# Reading a nanobody interface, one change at a time

The target is a beta-lactamase hydrolase-like protein phosphatase-like domain-containing protein from Betaproteobacteria. The binder is a nanobody, numbered sequentially along the chain shown. Both the complexes and the binding outcomes described here were computed from models, not measured.

Target sequence: MQITKINDLYSATGQINVDDLDQISENGFKTIICFRPQDEDKENQPKHDILKKEAKKRGLSFVSLPVIPGQVTDDNINQFSKEFSKNEQPILGYCRSGGRAKSIYQAYEQHQKN

Starting binder sequence: QVQLQESGGGLVQAGDSLRLSCTTSGSGYGNIQMGWFRQAPGEEREFGASIYDGDITEYADSVKGRFTISRDNAKNTVYLQMNSLKAEDTAVYYCAANVIDFRRGGSIYIYWGQGTQVTVSS

A model of the two together, with the target as the first chain:
Amino acid sequence: MQITKINDLYSATGQINVDDLDQISENGFKTIICFRPQDEDKENQPKHDILKKEAKKRGLSFVSLPVIPGQVTDDNINQFSKEFSKNEQPILGYCRSGGRAKSIYQAYEQHQKN
Amino acid sequence: QVQLQESGGGLVQAGDSLRLSCTTSGSGYGNIQMGWFRQAPGEEREFGASIYDGDITEYADSVKGRFTISRDNAKNTVYLQMNSLKAEDTAVYYCAANVIDFRRGGSIYIYWGQGTQVTVSS
């Protein structure tokens, strides 16, 4: 699992699995945000309900905020702003490769400046 | 505004390679990602590949291992190298630019090319 630290409050990564959750908790994250729609990849995508249940066992919150690949929208940023301020930090955002998770935060920061 | 110019489509045989190009122009925008989508006859447009800031790439399962997205920032161009083409890769391929408009408070836009036909015959 390769995590890209954006700042003290937010990091981005690619797809996580149940086996990653202990490391995520030990690294001090409090909330996971999933930007993948469920069944984006029918064969290789872990079920969100399973990840959520396993995260809860480790004291981690799990939030779904689906973002279509290549199609970040203003609505995605508005929803992210709500979840980012509402949930315990630091937050780990993930998608398939980490690109959406990184891009959402960059866009969120741009919105805050304006 | 962002303008997109696609090239490189055509008719090829199964097993062949083809390279698509998409050149962008415009100013006042930050690039979230550049990507390629495709639409086969009678189907919805589907994600193919994307490249994000820092050269992070993402691929749909159907093309992973056969297609490679890359870019040349000096030319403002994104490429899709398509190897081992199959009949099921036949589609119109659309370039897309997902951007932030710095002049409009960071509003998010997606600009689409007009599409380029890729036809793979047996």
């Amino acid at each position: 699992m390769q995590i890209t630290k954006i700042n003290d409050l937010y990091s981005a990564t690619g797809q996580i699995n149940v086996d990653d959750l202990d490391q995520i908790s030990e690294n001090g994250f409090k909330t996971i945000i999933c930007f993948r729609p469920q069944d984006e990849d029918k064969e290789n995508q872990p079920k969100h309900d399973i990840l959520k249940k396993e995260a809860k066992k480790r004291g981690l919150s799990f939030v779904s905020l689906p973002v279509i690949p290549g199609q970040v929208t203003d609505d995605n940023i508005n929803q992210f702003s709500k979840e980012f301020s509402k949930n315990e930090q630091p937050i780990l955002g993930y998608c398939r490769s980490g690109g959406r998770a990184k891009s959402i935060y960059q866009a969120y920061e741009q919105h805050q400046k304006n | 505004q962002v303008q997109l110019q696609e090239s490189g489509g055509g008719l090829v045989q199964a097993g062949d390679s083809l390279r698509l190009s998409c050149t962008t122009s415009g100013s006042g925008y930050g690039n979230i990602q550049m990507g390629w989508f495709r639409q086969a006859p009678g189907e919805e447009r589907e994600f193919g590949a994307s490249i994000y800031d820092g050269d992070i790439t993402e691929y749909a399962d159907s093309v992973k291992g056969r297609f490679t997205i890359s870019r040349d920032n000096a030319k403002n161009t994104v490429y899709l190298q398509m190897n081992s083409l199959k009949a099921e890769d036949t589609a119109v391929y659309y370039c897309a630019a997902n951007v932030i408009d710095f002049r409009r408070g960071g509003s998010i836009y997606i600009y689409w090319g007009q599409g380029t036909q890729v036809t793979v015959s047996s």

## How the starting design sits

The binder's three CDR loops covered a site built from the target's loops around G70 and S97 and its helical residues from G99 to H111. In CDR1, I32 packed on the target's V72, and Q33 hydrogen-bonded to the backbone of G70. In CDR2, Y52 lay on G99 and R100, I56 on S97, and E58 formed salt bridges with R96 and R100 despite the like charge of nearby E40. In CDR3, N98 held the backbone of V72, I100 and F102 met the helix at Q110, and I108 packed on V72, T73 and D74.

## The CDR2 face

The first variant carried I56L in CDR2 and G105A in CDR3. Once both were introduced, predicted binding was about the same, and the starting design remained the reference. L56 still packed on the target's S97, and A105 stayed at the margin near N114. Leucine and isoleucine are equally greasy and alike in size, which probably explains the tolerance at 56.

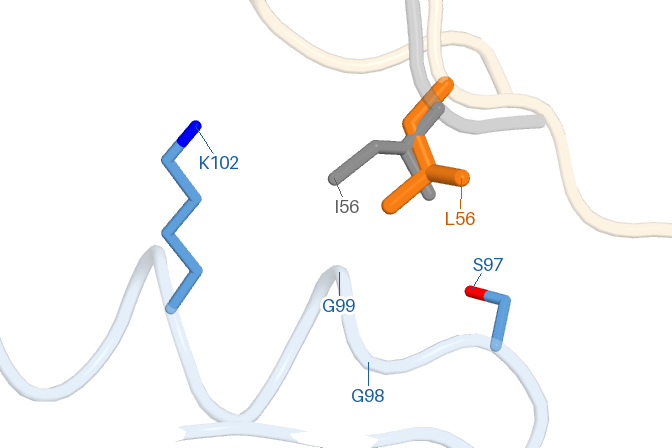
I56L beside the target's S97, G98, G99 and K102, with the old side chain gray, the new one orange and the target blue. Dashes in these pictures mark polar contacts in a single prediction; some don't hold up in repeat predictions, and the text doesn't count them.

The next variant changed one CDR2 residue, S50H. The substitution was predicted to reduce affinity for the target, so it was not kept. S50 had only grazed the target's G70, while H50 packed against it. The added contact did not help; the larger ring may simply have been too bulky there.

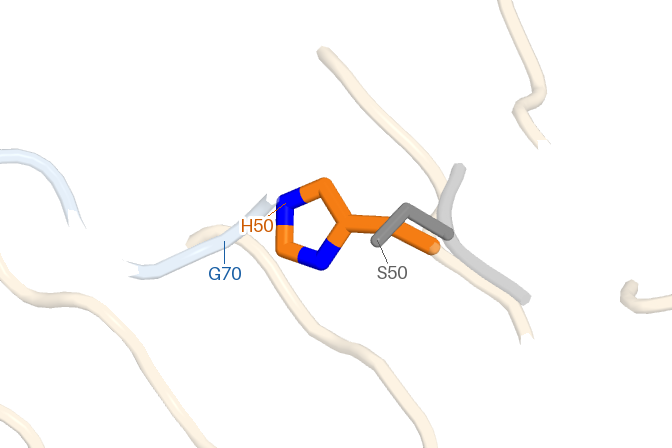
S50H beside the target's G70.

Y52F and I56H came together in CDR2. Applied to this binder, they yielded a far looser predicted binder, and the best design so far was unchanged. F52 kept its packing on the target's G99 but lost R100, and H56 left S97 for a slight contact with K102. Polar histidine may be a poor substitute for isoleucine, but this pair alone cannot separate the two changes.

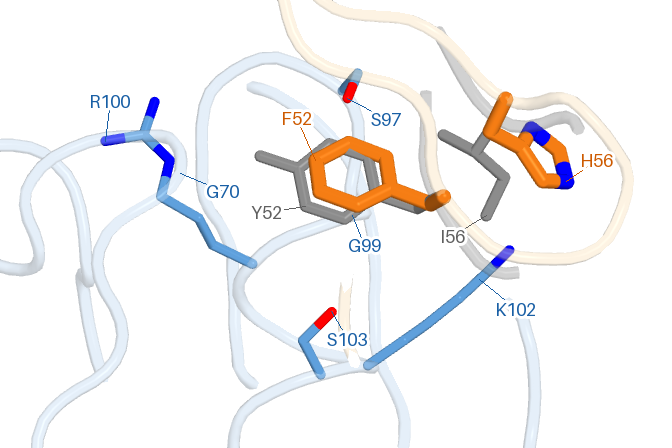
Y52F and I56H among the target's G70, S97, G99, R100, K102 and S103.

## The CDR3 loop

Three CDR3 changes followed: N98S, G105D and I108V. The predicted change in binding was a large decrease, and the variant was set aside. In the best design so far, N98 packed on the target's G70, Q71 and V72 and bonded to V72's backbone, while I108 covered V72, T73 and D74. The model settled on no reliable placement for the new residues. Serine's shorter reach at 98 may have mattered, though the blame cannot be divided.

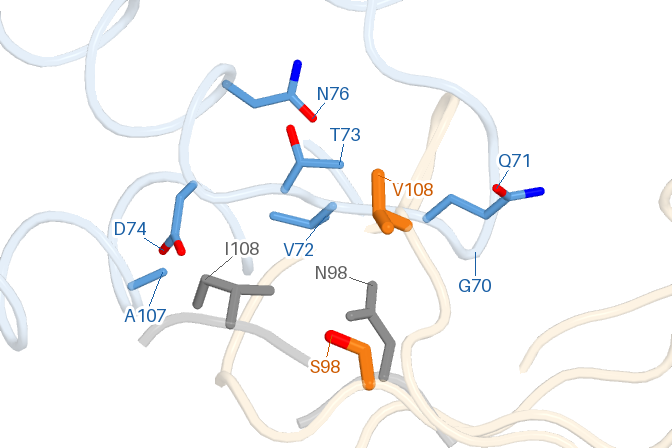
N98S and I108V, laid onto the earlier pose, near the target's G70, Q71, V72, T73, D74, N76 and A107.

Next came N98K, I100V and F102I, again all in CDR3. As a result, much predicted affinity was lost, and the design was not carried forward. N98 had its hold on the target's V72, I100 packed on A107 and Q110, and F102 also lay on Q110. Without a trustworthy pose, the new contacts are unknown. Smaller side chains at 100 and 102 may have covered the helix less well.

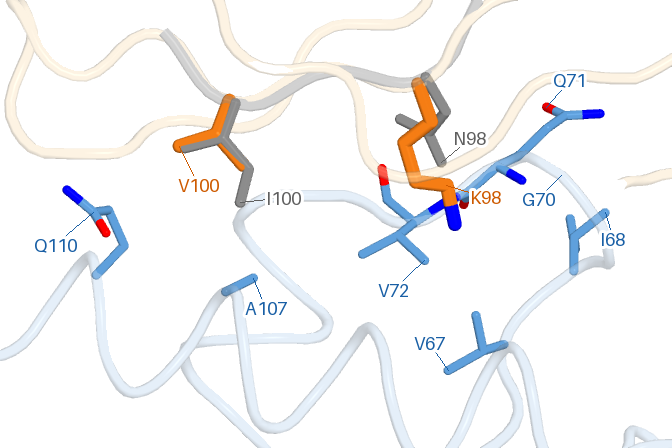
N98K and I100V, laid onto the earlier pose, near the target's V67, I68, G70, Q71, V72, A107 and Q110.

## CDR2 and CDR3 in turn

I56H was then tested alone. Once it was introduced, the predicted interaction weakened greatly, and the best design so far stood. This isolates the change: histidine at 56 was enough to cause a large predicted loss. I56 had packed on the target's S97; H56 had no dependable placement. The likely problem is exchanging a greasy side chain for a polar ring.

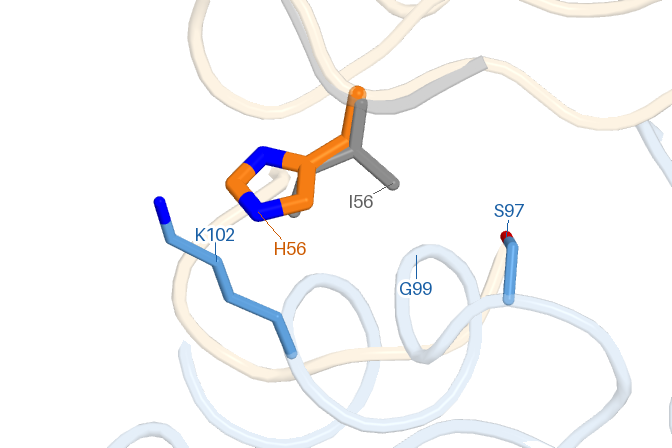
I56H, laid onto the earlier pose, near the target's S97, G99 and K102.

Another variant combined T57I in CDR2 with I100K and F102Y in CDR3. These substitutions were predicted to reduce affinity greatly, and none was kept. T57 had only brushed the target's S97, whereas I100 and F102 both packed on the helix, at A107 and Q110. A charged lysine probably suits that greasy contact poorly, but the model gave no clear new pose and the changes were not separated.

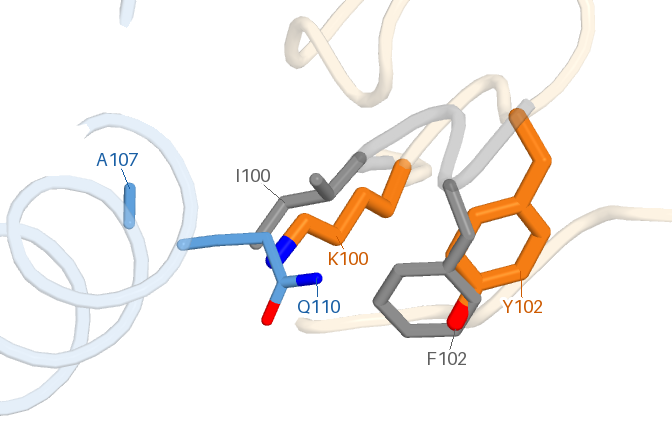
I100K and F102Y, laid onto the earlier pose, near the target's A107 and Q110.

Y52F returned, this time with N98L in CDR3. Applied to this binder, the pair yielded a far looser predicted binder, so it went no further. Y52 had packed on the target's G99 and R100, and N98 had bonded to V72's backbone. Leucine cannot make that side-chain hydrogen bond, a plausible reason for the loss, although the new pose was uncertain and Y52F was also present.

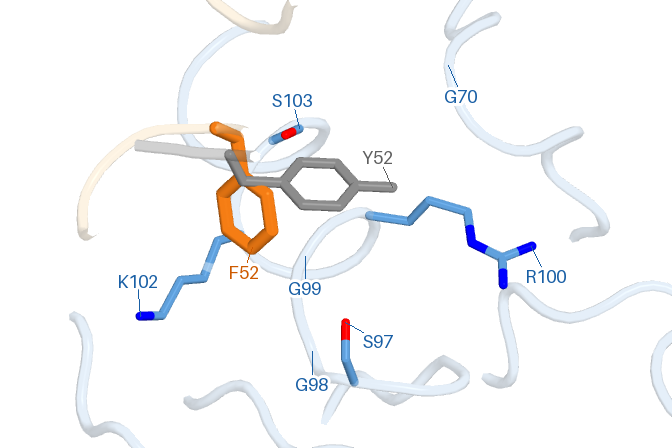
Y52F near the target's G70, S97, G98, G99, R100, K102 and S103.

## CDR1 beside the helix

The next variant joined G30F and N31I in CDR1 with I108A in CDR3. The predicted change in binding was an increase, and all three were carried forward. F30 now packed on the target's Q106 and Q110, where G30 had touched nothing; I31 made no steady contact. A108 gave up V72 but kept T73, D74 and the backbone bond to D74. Binder D53 also gained contacts with K102 and Q106. The new aromatic surface may have helped, but the three changes share the credit.

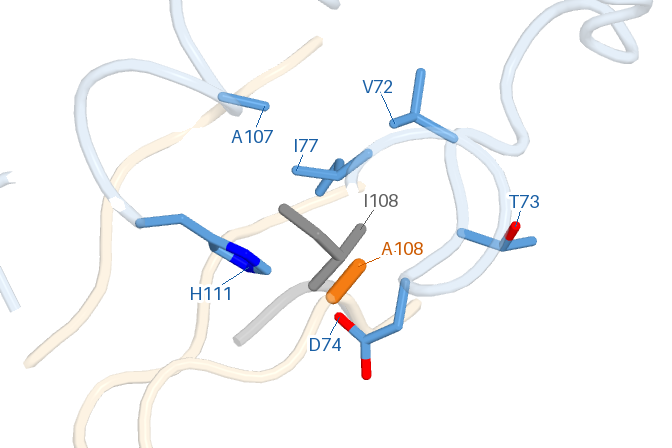
I108A near the target's V72, T73, D74, I77, A107 and H111.

I32L, a single CDR1 change, was made on that design. As a result, predicted affinity was gained, and L32 was carried forward. I32 had packed on the target's V72 and A107; L32 kept both and added S103. Leucine's differently branched side chain probably fills this pocket a little better.

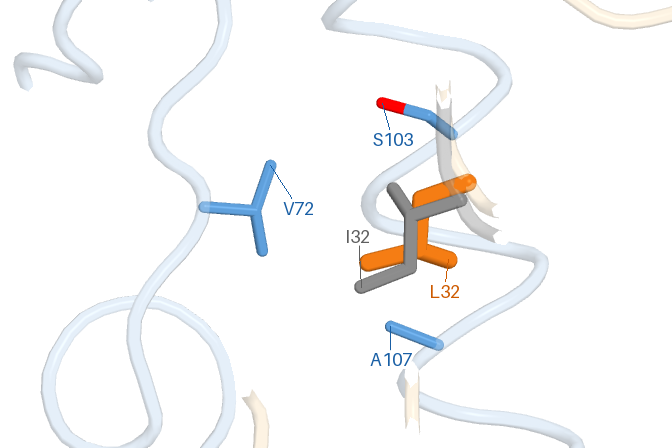
I32L near the target's V72, S103 and A107.

Two more CDR1 changes, F30I and Q33F, were tried together. Once they were introduced, the predicted interaction weakened greatly, and both were dropped. I30 kept the target's Q110 but lost Q106. F33 packed on G70, V72 and S103 but gave up Q33's hydrogen bond to G70's backbone, and binder D53 lost its bond to Q106. Losing polar contacts may have outweighed the added grease.

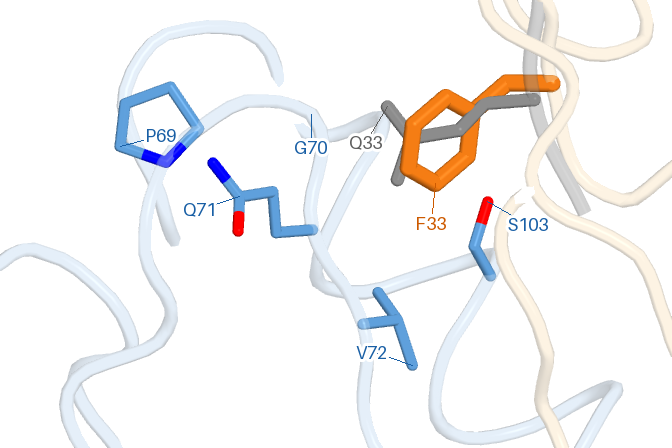
Q33F near the target's P69, G70, Q71, V72 and S103.

## From the CDR3 rim back to CDR2

G106N changed a CDR3 residue at the edge of the site. The substitution was predicted to be about neutral, and G106 was retained. N106 kept the backbone hydrogen bond to the target's H111 and added a side-chain bond to Q110's backbone. At the rim, one extra polar contact may be offset by the cost of displacing water.

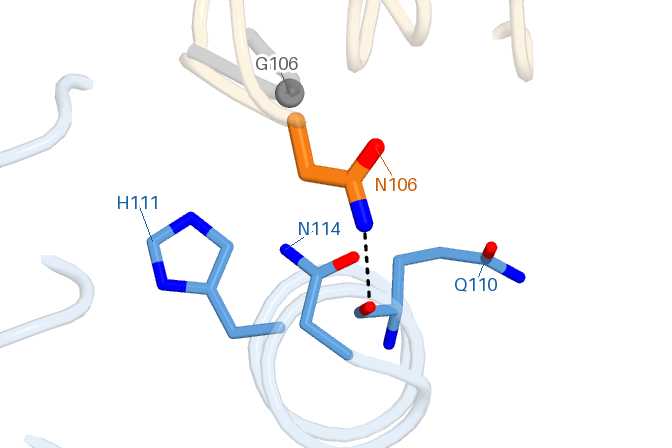
G106N near the target's Q110, H111 and N114.

F30Y in CDR1 was paired with I56S in CDR2. Applied to this binder, they yielded a far looser predicted binder, and neither was kept. Y30 held the target's Q110 but lost Q106, S56 lost its packing on S97, and binder D53 lost its salt bridge with K102. Small, polar serine probably covers S97 poorly, but the pair does not show which change did the damage.

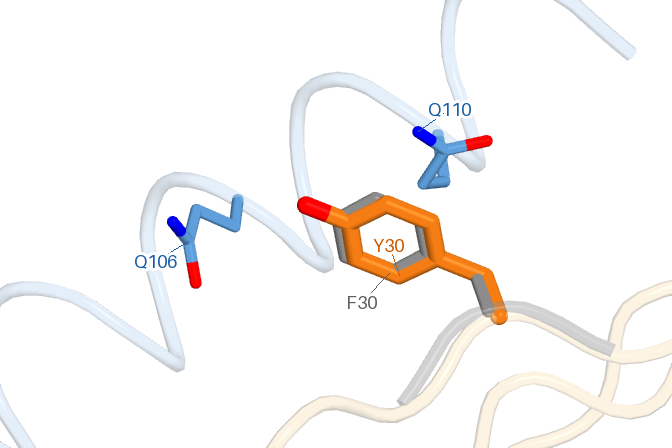
F30Y near the target's Q106 and Q110.

Y29S in CDR1 and Y52F in CDR2 came next. The predicted change in binding was an increase, and both were carried forward. Position 29 touched nothing before or after. F52 kept its packing on the target's G99, R100 and S103, so the tyrosine hydroxyl appears dispensable here. Elsewhere, Q33's bond to G70 and E58's bridge to R96 were lost, while F37 and F47 packed on G70 and D61 bridged to R96. The gain belongs to the pair.

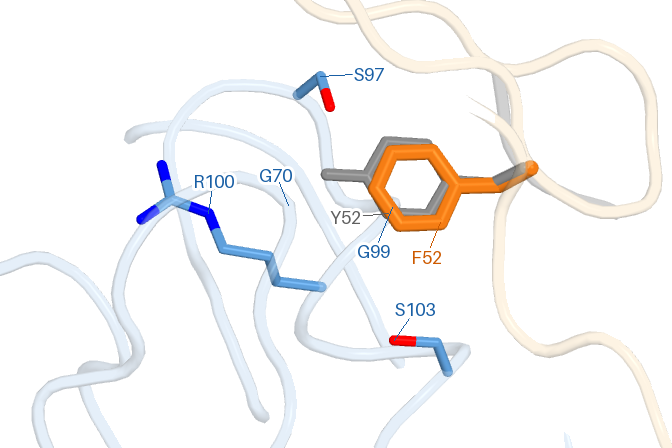
Y52F near the target's G70, S97, G99, R100 and S103.

## CDR3 and its neighbors

E58Y in CDR2 was combined with A108R in CDR3. As a result, much predicted affinity was lost, and both were rejected. E58 had packed on the target's R96 and bridged to R100; A108 had packed on T73 and D74. Tyrosine cannot supply the negative charge for that bridge, a likely part of the loss, though the new pose was unreliable and arginine's share is unknown.

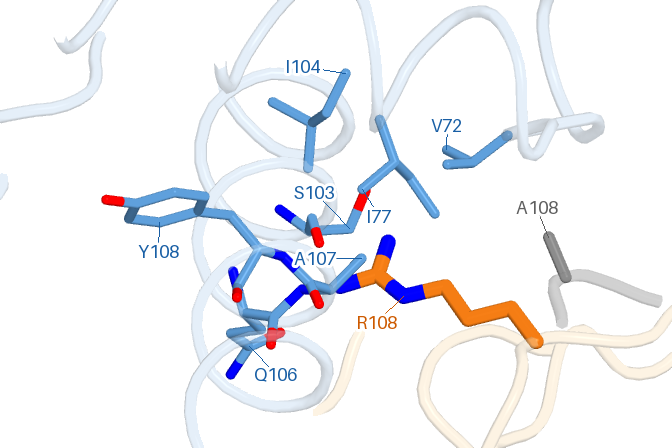
A108R, laid onto the earlier pose, near the target's V72, I77, S103, I104, Q106, A107 and Y108.

I100L tested one CDR3 residue against the helix. Once it was introduced, the predicted interaction was essentially unaltered, and I100 was retained. Both side chains packed on the target's A107 and Q110. Their similar size and greasiness fit the result.

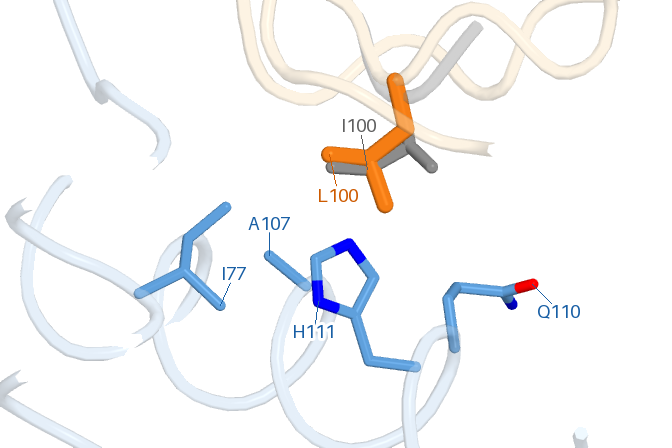
I100L near the target's I77, A107, Q110 and H111.

T57N in CDR2 joined G106S and S107H in CDR3. These substitutions were predicted to reduce affinity, and none was kept. N57 still only grazed the target's S97. S106 kept its backbone bond to H111 and added a bond to N114, while H107 packed on and bonded to D74. Only binder F47's packing on G70 was lost, so the contacts do not explain the decline.

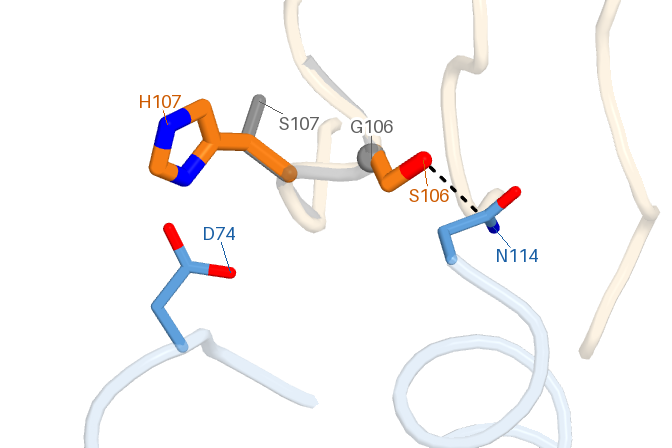
G106S and S107H near the target's D74 and N114.

F30G and L32I in CDR1 were combined with A108I in CDR3. Applied to this binder, they yielded a far looser predicted binder, and the best design so far held. G30 lost the target's Q106 and Q110, I32 lost A107, and binder D53 lost its contacts with K102. I108 regained V72 but gave up D74 packing. Removing the aromatic ring at 30 probably hurt, but the effects remain joined.

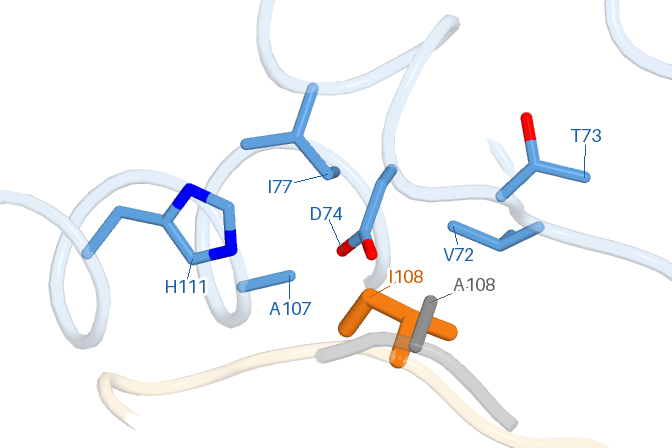
A108I near the target's V72, T73, D74, I77, A107 and H111.

F52W in CDR2 came with F102G and S107W in CDR3. The predicted change in binding was a large decrease, and the trio was discarded. W52 moved onto the target's G98, G99 and K102, losing R100 and S103. W107 spread over D74, I77, N78 and H111, yet binder D53 lost bonds to K102 and Q106. Tryptophan's bulk may have disturbed the fit despite the new packing.

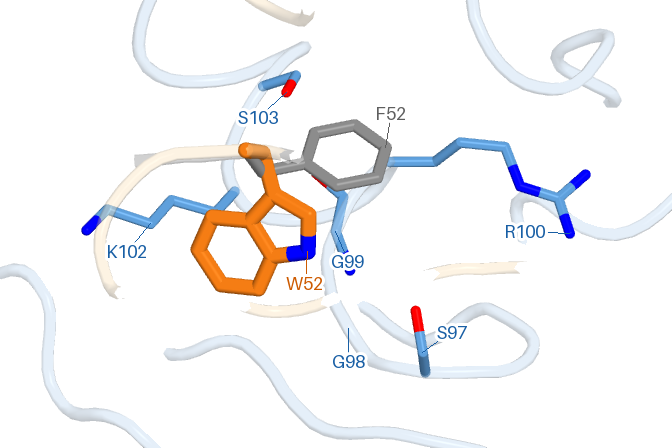
F52W near the target's S97, G98, G99, R100, K102 and S103.

The overall best was therefore the design carrying Y29S, G30F, N31I, I32L, Y52F and I108A, predicted to bind far better than the start.

Final binder sequence: QVQLQESGGGLVQAGDSLRLSCTTSGSGSFILQMGWFRQAPGEEREFGASIFDGDITEYADSVKGRFTISRDNAKNTVYLQMNSLKAEDTAVYYCAANVIDFRRGGSAYIYWGQGTQVTVSS

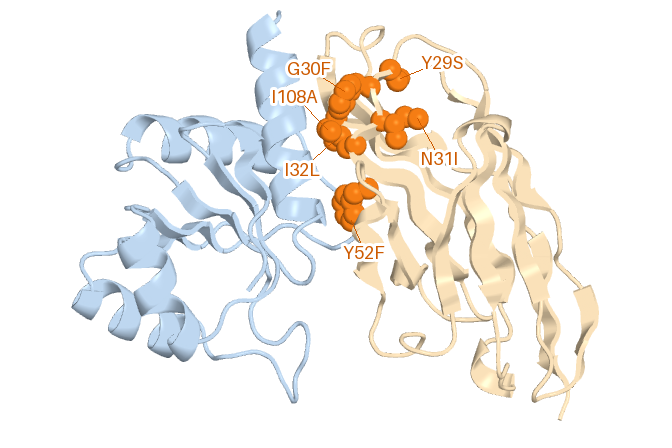
The whole final complex, with the target pale blue, the binder pale orange and the side chains that differ from the start as orange spheres.

## What this target wants from a binder

The predictions favor greasy side chains that fit closely against the helix. Leucine at 32 is the clearest case, improved by a single change. Position 100 accepts isoleucine or leucine. Phenylalanine at 30 arrived with a gain, and every variant replacing it fell far behind, though always alongside other changes.

Over S97, position 56 favors isoleucine or leucine; histidine alone was costly. Position 52 suits a flat aromatic ring, with phenylalanine in the best design. Position 50 is better left as small serine than made histidine.

Polar and charged contacts belong in specific places. N98 reaches V72's backbone, and all three variants that replaced it were much weaker, never in isolation. E58 and D53 offer negative charge to R100 and K102, so both are worth keeping. Q33 also looks worth preserving, though its hydrogen bond is absent from the final model.

At 108, alanine keeps the backbone bond to D74 with little bulk; its benefit was never isolated. The rim at 106 tolerates glycine or asparagine. The broader caution is that added contacts did not guarantee a better prediction: the bulky or polar newcomers at 50 and 107 gained contacts in variants that were predicted to be weaker.